The target, UPF0735 ACT domain-containing protein HMPREF1143_0931 from Peptostreptococcaceae: MSIMETKKLLLVDSEVLPEVFSKVVMAKQLLISGKAKGVSDAVKKANISRSSYYKYKDYVFNASGSVNGNKATIEFSLEHISGILSEILDILAKEKANILTINQTIPINNVATITITLDMSQMDITIYKLVNKIKDKSRVLEVKLLAME

The starting design, a 94-residue minibinder: GFAFTFTPNSVTTPFEKGSLSVLEIAFINALMHVYFLARKRGLSERALQRRLRRAFRRFLRKHRRYLRRNPRALRRVRRVFRQAFRDLVAGYRQ

Modelled complex:
């Protein structure tokens, strides 16, 4: 079983990577969209072997047609929810991130955990630069990028 | 649109893409904060209602100039409050 959340991931321009990685991502997209009926069909259309597909499918991901891909989930711990959350929401809006969901936990010792799922398709900066802007806020204790799609 | 999904220790708010402004989302989350404080303190439902209305009045005062110049925004904020008030009070009863 591949455990993605414990690994260090890199964002790399596909032009400097072997073509097989882009083709694996293509095959995955064909399956998800329904344009390929099964793995055999997908790998044929993407011009890769079945073995290459299975070797890399859990290691390479689509960063999509935007700078970032489609969606991200970030988690942060806030000392004072109403003030600092408003500032974070303003940063998201300025960077054209659309908020899909917000989850708030009950605060413990005035610290609440906030998880936001974002649509990144219209962003002009990377999710990593956005996370860094949020980390720079004085009452943000911790910021984690939990998932990307 | 938006909705609230309640668990014992958290509230999740899904938003329809593009349906709410940043101002409206910030307002919803301010009301959720009032809900959490009321629940943590074990306040009555009536006290929650008073605090939600107080938060609404404070929000209207804080953004008075913008809302006066933007009547459609004021209408949307009132609609957001009506929905959030109903849903948060219903969730508090559970």
């Amino acid at each position: 079983m591949s455990i993605m959340e414990t690994k260090k991931l890199l964002l790399v321009d596909s032009e400097v990577l072997p073509e097989v990685f882009s083709k694996v991502v293509m095959a995955k997209q064909l399956l998800i969209s329904g344009k390929a009926k099964g793995v055999s069909d997908a790998v044929k259309k993407a011009n890769i072997s079945r073995s290459s597909y299975y070797k890399y499918k859990d290691y390479v991901f689509n960063a999509s047609g935007s700078v970032n891909g489609n969606k991200a989930t970030i988690e942060f711990s806030l000392e004072h929810i109403s003030g600092i959350l408003s500032e974070i929401l303003d940063i998201l809006a300025k960077e054209k991130a659309n908020i899909l969901t917000i989850n708030q936990t009950i605060p413990i010792n005035n610290v609440a955990t906030i998880t936001i799922t974002l649509d990144m398709s219209q962003m002009d900066i990377t999710i990593y630069k956005l996370v860094n802007k949020i980390k720079d806020k004085s009452r943000v204790l911790e910021v984690k990028l939990l998932a990307m799609e | 649109g938006f909705a609230f999904t309640f668990t014992p220790n958290s509230v999740t708010t899904p938003f329809e893409k593009g349906s709410l402004s940043v101002l409206e989302i910030a307002f919803i989350n301010a009301l959720m904060h009032v809900y959490f404080l009321a629940r943590k303190r074990g306040l009555s439902e009536r006290a929650l209602q008073r605090r939600l209305r107080r938060a609404f009045r404070r929000f209207l005062r804080k953004h008075r100039r913008y809302l006066r110049r933007n009547p459609r925004a004021l209408r949307r904020v009132r609609r957001v409050f009506r929905q959030a008030f109903r849903d948060l009070v219903a969730g508090y009863r559970q």

The site comprised a target helix around Leu85 to Ala93, a strand from Asn98 to Thr105, the loop just beyond it, and Asp119. The binder paired its second strand with that target strand and laid its first helix alongside. Nothing was measured in a lab: all structures and outcomes were computed. Every substitution below is in the binder, and the parent sequence means the best design at that point.

The first trial was p.Phe36Gly, at a helix residue whose ring rested on target Gln104, Thr105, Ile106 and Pro107. The predicted consequence for complex formation was a loss. The variant could not be placed reliably on the target. Glycine probably gave up useful nonpolar contact and may also have loosened the helix.

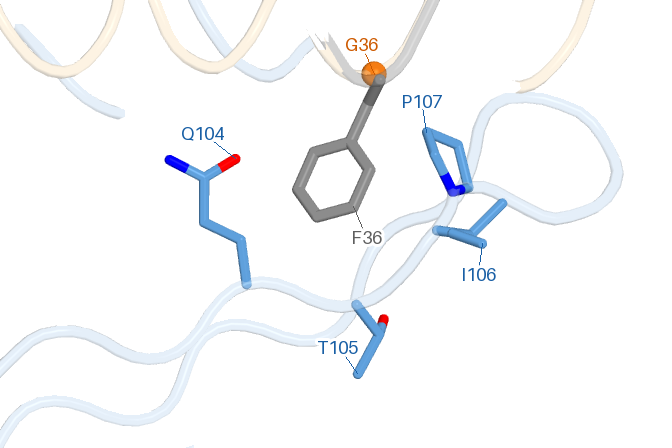
Here p.Phe36Gly is overlaid on the parent pose, with the old side chain gray, the new residue orange, and target Gln104 to Pro107 blue. Dashes in these pictures mark polar contacts in a single prediction; the text follows the consensus of the predictions, so the two can differ.

Next came p.Val11Thr, at a strand residue that hydrogen-bonded backbone to backbone with target Gln104. This was predicted to make the design bind worse, and its position on the target became uncertain. Threonine has nearly the shape of valine, so its added polarity was the likely problem.

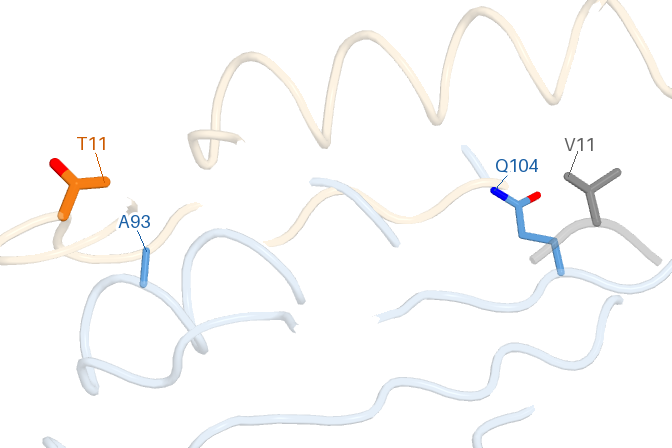
The p.Val11Thr variant is overlaid on the parent pose near target Ala93 and Gln104.

Trial 3 combined two helix substitutions, p.Ala26Lys/p.Asn29Ala. Ala26 had only grazed target Ser86 and Leu89, while Asn29 lay against target Leu85 and Ile102 and hydrogen-bonded to Gln104. The result for modelled binding was a large gain, and this became the parent sequence. Lys26 lay across target Leu89 and Asp90, forming a salt bridge with the latter. Ala29 made only light contacts, and binder Val22 came away from target Leu89. Both the new charge pair and the removal of an amide from greasy surroundings could have helped, but the trial did not separate them.

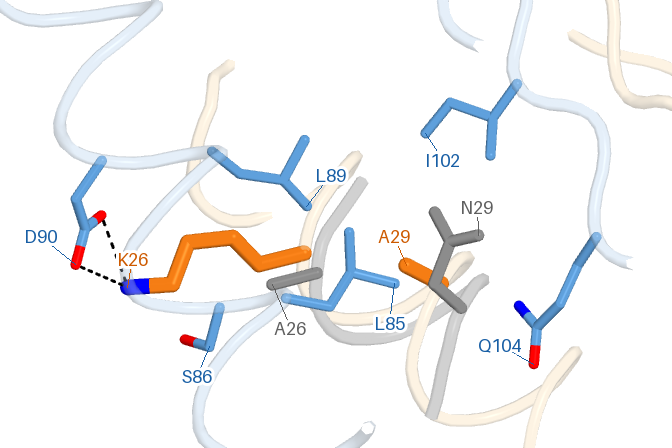
The p.Ala26Lys/p.Asn29Ala pair is shown with target Leu85, Ser86, Leu89, Asp90, Ile102 and Gln104.

One helical turn along, p.Met32Val replaced a methionine that brushed target Ile102 and Gln104. The variant was predicted to associate far more readily than the parent sequence and was carried forward. Val32 settled against target Gln104, and the backbone of binder Ala29 gained a hydrogen bond to that same residue. A shorter, less flexible side chain may have let the helix seat more snugly.

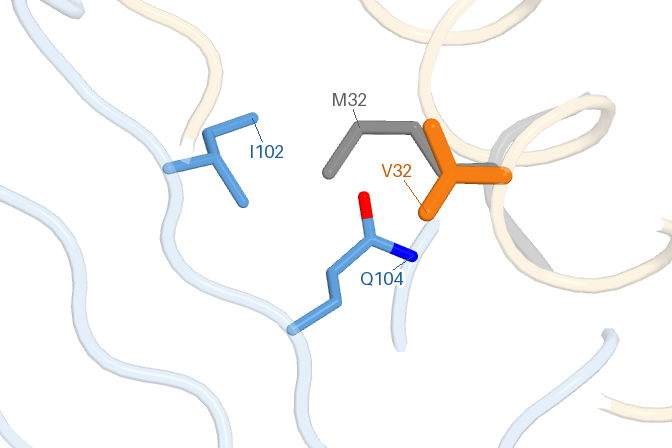
The p.Met32Val site is shown beside target Ile102 and Gln104.

In p.Pro14His, the original proline sat at the end of the binder strand, scarcely reaching target Leu100 and Thr101. Computed affinity stayed about level, so the parent sequence stood. His14 leaned on target Thr101, binder Phe15 added contacts with target Leu100 and Thr101, and binder Ser10 hydrogen-bonded to target Asn103. These additions apparently counted for little.

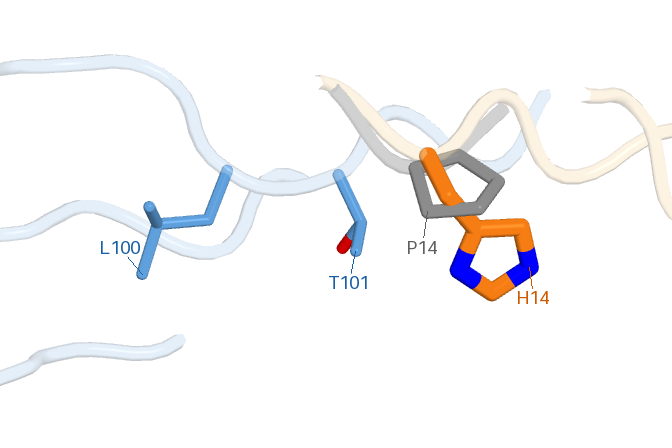
The p.Pro14His site is shown with target Leu100 and Thr101.

Trial 6, p.Pro14Tyr/p.Phe15Tyr, changed that proline together with the adjoining loop residue. Phe15 had rested on target Ile99 and Ile102 and shared a backbone hydrogen bond with Leu100. The expected effect was neither stronger nor weaker binding, and the pair was not kept. Tyr14 met target Thr101, while Tyr15 preserved the phenylalanine's interactions and added packing against target Leu100. Retaining a large aromatic ring plausibly kept the fit intact.

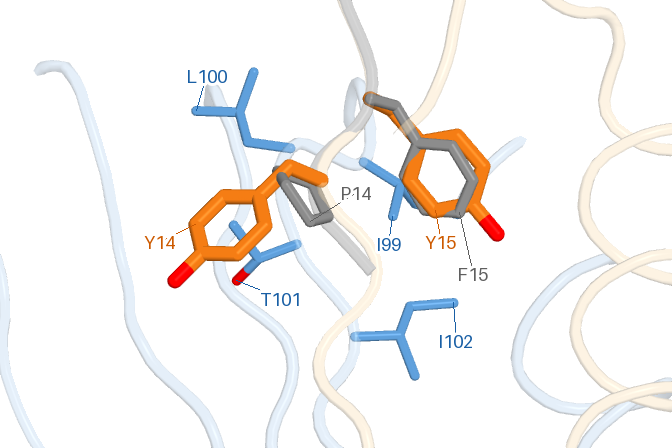
The p.Pro14Tyr/p.Phe15Tyr pair appears alongside target Ile99 to Ile102.

The substitution p.Thr13Lys altered a strand residue whose backbone paired with target Ile102. For complex formation, the prediction was a large loss. Lys13 kept the pairing, lay against Ile102 and hydrogen-bonded to target Gln104, but the bond from binder Ala29 to Gln104 disappeared. The long, charged side chain may have competed with the binder's own helix for that glutamine.

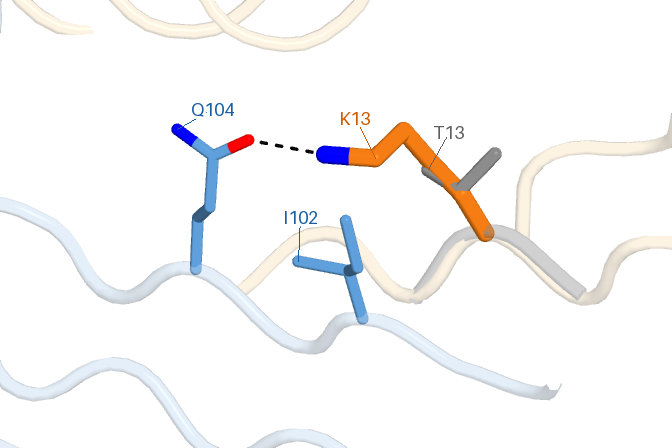
The p.Thr13Lys site is drawn with target Ile102 and Gln104.

With p.Phe15Ser, a small polar group replaced the ring covering target Ile99 and Ile102. The design was predicted to bind much worse. Ser15 touched target Leu100 and kept the backbone bond but reached neither isoleucine, probably leaving that hydrophobic patch uncovered. Farther off, binder Lys17 lost its salt bridge to target Asp119.

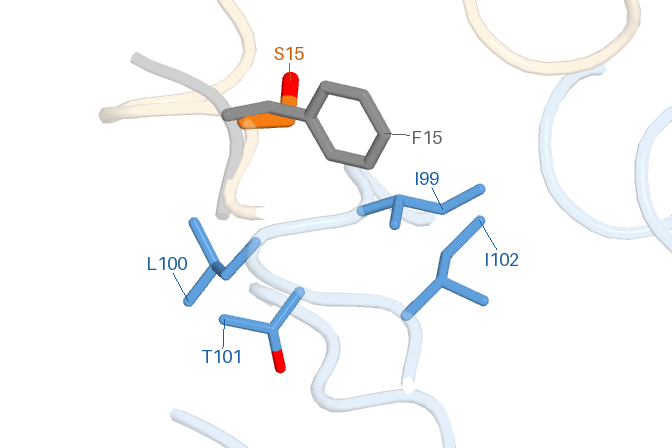
The p.Phe15Ser site is shown against target Ile99 to Ile102.

Trial 9 was p.Ala30Ile/p.Lys40Leu, both in the helix. Ala30 had no consistent target contact, and Lys40 hydrogen-bonded to the backbone of target Pro107. Modelled binding came out roughly on a par with the parent sequence, which was retained. Ile30 also found no steady partner, while Leu40 rested on target Ile106 and Pro107, perhaps an even trade of a hydrogen bond for nonpolar contact.

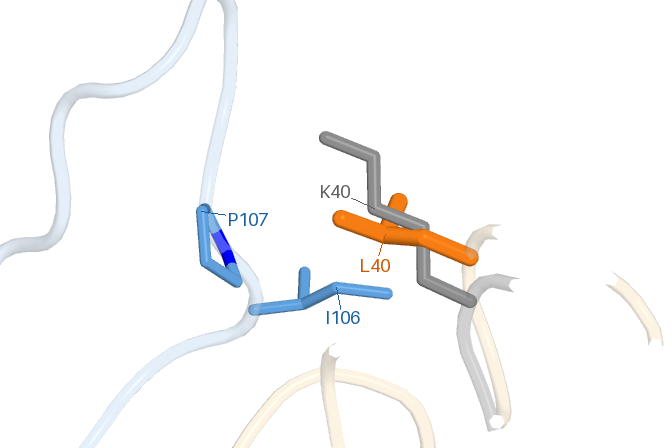
The p.Lys40Leu substitution is shown near target Ile106 and Pro107.

Back on the strand, p.Thr12Glu replaced a threonine that hydrogen-bonded to target Asn103. This variant was expected to associate about as readily as the parent sequence and was set aside. Glu12 lay against target Thr101 instead, suggesting that the original bond was replaceable.

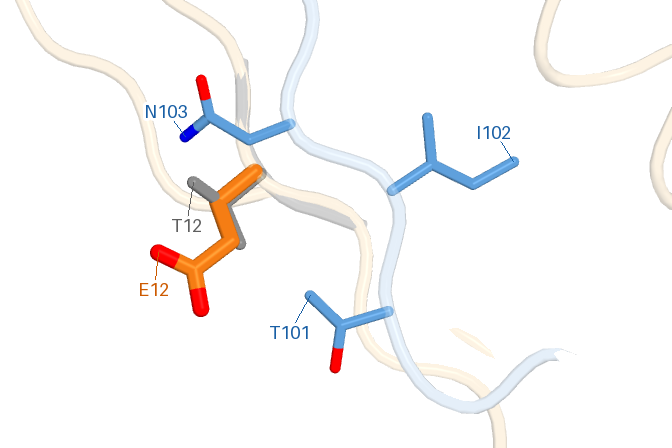
The p.Thr12Glu site appears with target Thr101, Ile102 and Asn103.

The next trial, p.Lys26His, exchanged the lysine that lay on target Leu89 and formed a salt bridge with Asp90. Predicted affinity fell sharply. His26 contacted target Leu85, Ser86 and Leu89 but no longer Asp90. Being shorter and mostly neutral, histidine presumably could not replace the charge pair.

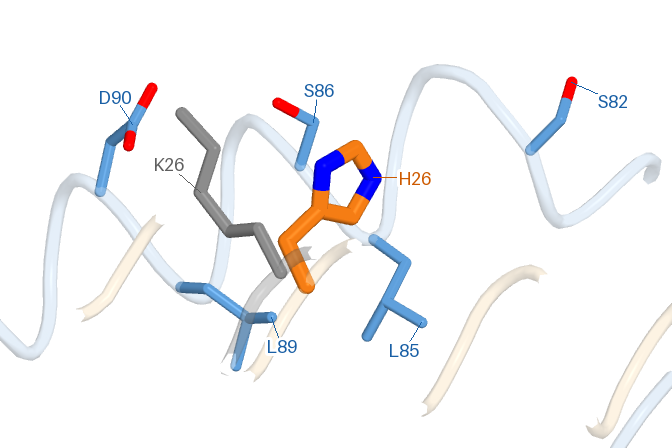
The p.Lys26His site is shown with target Leu85, Ser86, Leu89 and Asp90.

In the loop before the binder strand, p.Asn9His changed a residue that both touched target Ile106 and shared a backbone hydrogen bond with it. Binding was predicted to get neither stronger nor weaker, and asparagine stayed. His9 made the same interactions, as might be expected where the main chain does much of the work.

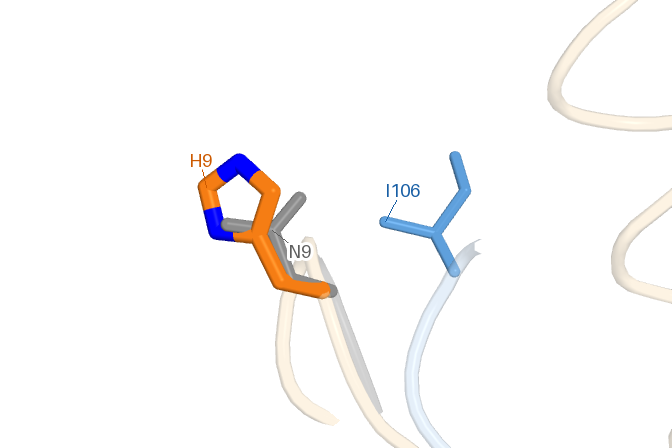
The p.Asn9His site is drawn beside target Ile106.

Trial 13, p.Phe15His, returned to the phenyl ring over target Ile99 and Ile102. The computed consequence was a large loss in complex formation. His15 held the backbone bond and contacted target Leu100 and Ile102, but not Ile99. Taken with serine and tyrosine, this suggested that the position needed a large, mostly hydrophobic ring.

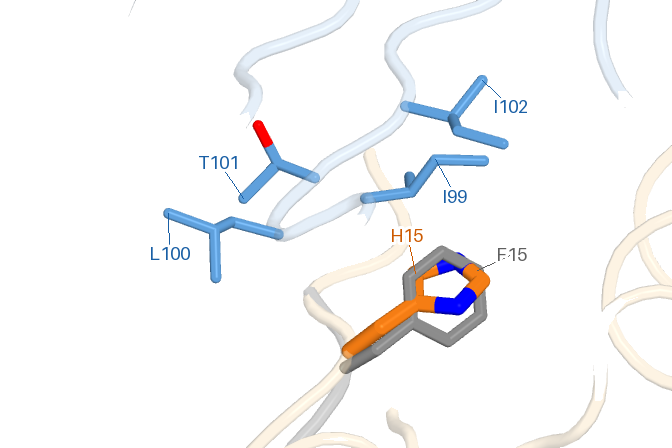
The p.Phe15His site appears next to target Ile99 to Ile102.

Then p.Val11His revisited the valine paired through its backbone with target Gln104. It made the design bind far worse in the prediction, and no dependable arrangement of the complex emerged. There were thus no new contacts to interpret, although both replacements here pointed to a preference for a compact, nonpolar side chain.

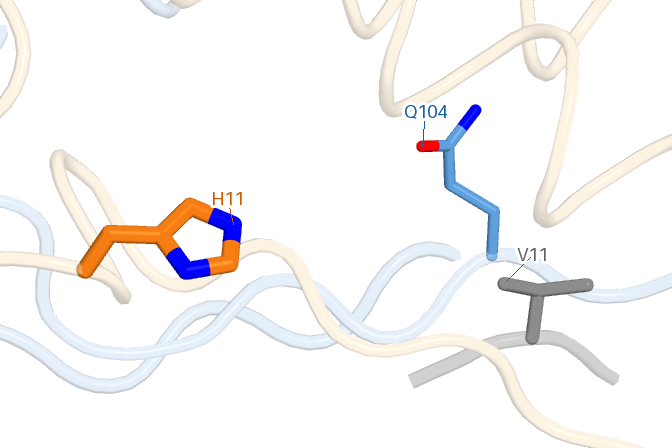
The p.Val11His variant is overlaid on the parent pose beside target Gln104.

In p.Phe36Leu, the outgoing ring lay against target Gln104, Thr105 and Ile106. The result for modelled binding was a gain, making this the new parent sequence. Leu36 kept those partners, and binder Leu37 now reached target Pro107, although binder Asn9 stopped packing against target Ile106. Leucine favors helices and may have fitted more neatly while supplying the nonpolar surface that glycine lacked.

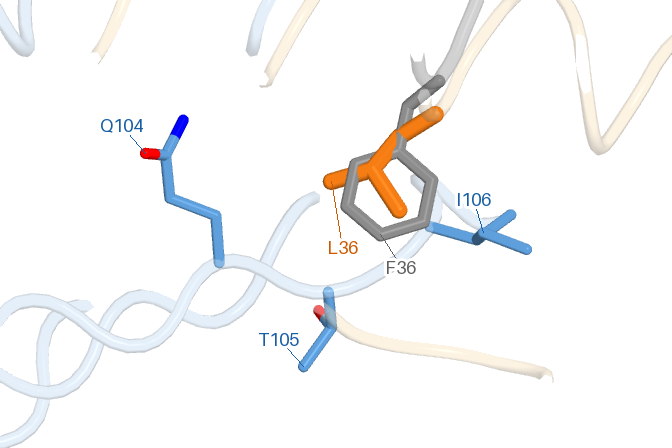
The p.Phe36Leu site is shown with target Gln104, Thr105 and Ile106.

Trial 16, p.Leu36Lys, replaced that leucine where it covered target Gln104 to Ile106. The variant was predicted to associate less readily, so leucine remained. Lys36 retained the contacts and hydrogen-bonded to the backbone of target Thr105, but binder Leu37 lost target Pro107. The new bond probably did not repay the cost of partly burying a charge.

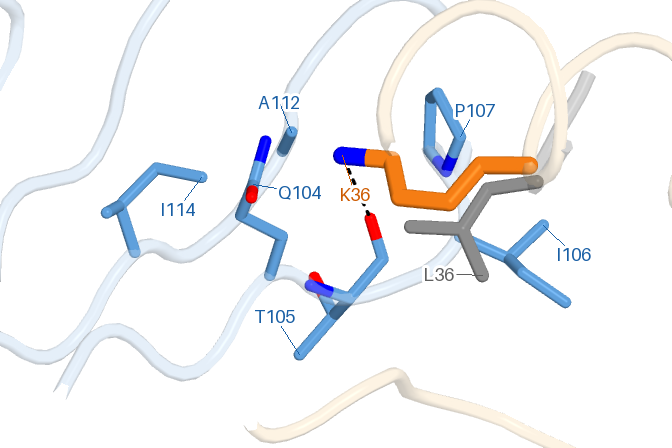
The p.Leu36Lys site is drawn with target Gln104 to Pro107, Ala112 and Ile114.

The substitution p.Lys26Tyr took out a lysine that by now touched target Ser86, Leu89 and Asp90, still with its salt bridge. Computed affinity went down. Tyr26 rested on target Leu85, Ser86 and Leu89, as histidine had, which again implicated the missing charge pair with Asp90.

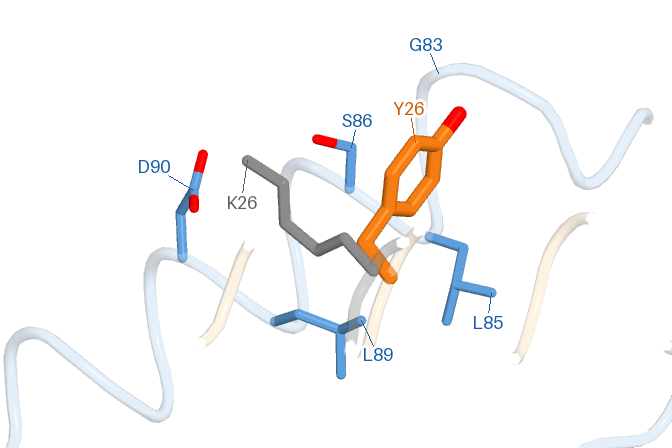
The p.Lys26Tyr site appears with target Leu85, Ser86, Leu89 and Asp90.

Trial 18 repeated p.Pro14His in the newer parent sequence, where the proline still only skimmed target Leu100 and Thr101. The expected effect on binding was negligible, and proline was retained. His14 again met target Thr101, while binder Ser10 and Phe15 gained interactions with target Asn103 and Leu100, respectively. The contacts did not explain why this brought no benefit.

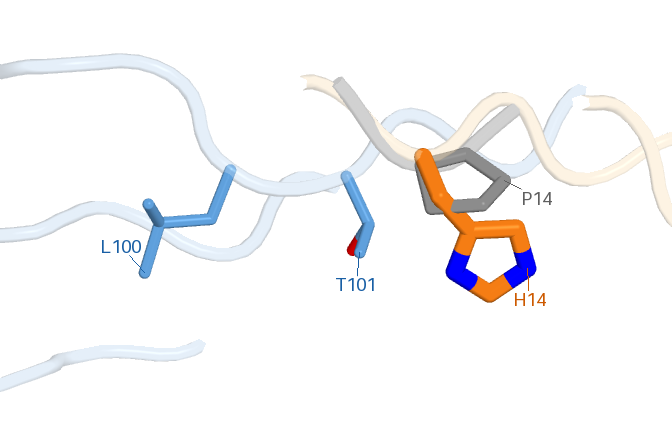
The p.Pro14His site in the Leu36 background is shown with target Leu100 and Thr101.

The best design overall carried p.Ala26Lys/p.Asn29Ala/p.Met32Val/p.Phe36Leu and was predicted to bind far better than the start: GFAFTFTPNSVTTPFEKGSLSVLEIKFIAALVHVYLLARKRGLSERALQRRLRRAFRRFLRKHRRYLRRNPRALRRVRRVFRQAFRDLVAGYRQ

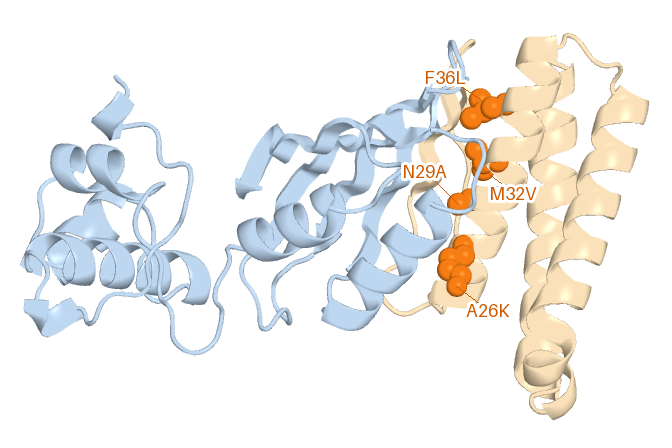
The whole final complex shows the target in pale blue and the binder in pale orange, with the side chains that differ from the start as orange spheres.

For a binder to this target, the predictions favored backbone pairing from binder positions 9, 11, 13 and 15 to target Ile106, Gln104, Ile102 and Leu100. That stretch did best with nonpolar valine at 11, threonine rather than lysine at 13, and a large aromatic ring at 15 covering target Ile99 and Ile102. On the binder helix, they favored lysine at 26 to reach target Asp90, compact valine at 32 against Gln104, and leucine at 36 over Gln104 to Ile106. Alanine at 29 belonged to that arrangement but was never tested alone.

Binder positions 9, 12, 14, 30 and 40 tolerated the substitutions tried. The predictions argued against polar residues at 11, serine or histidine at 15, neutral rings at 26, and glycine or lysine at 36. Extra contacts alone were a poor guide, since the lysines at 13 and 36 each made a new hydrogen bond and still lowered predicted binding.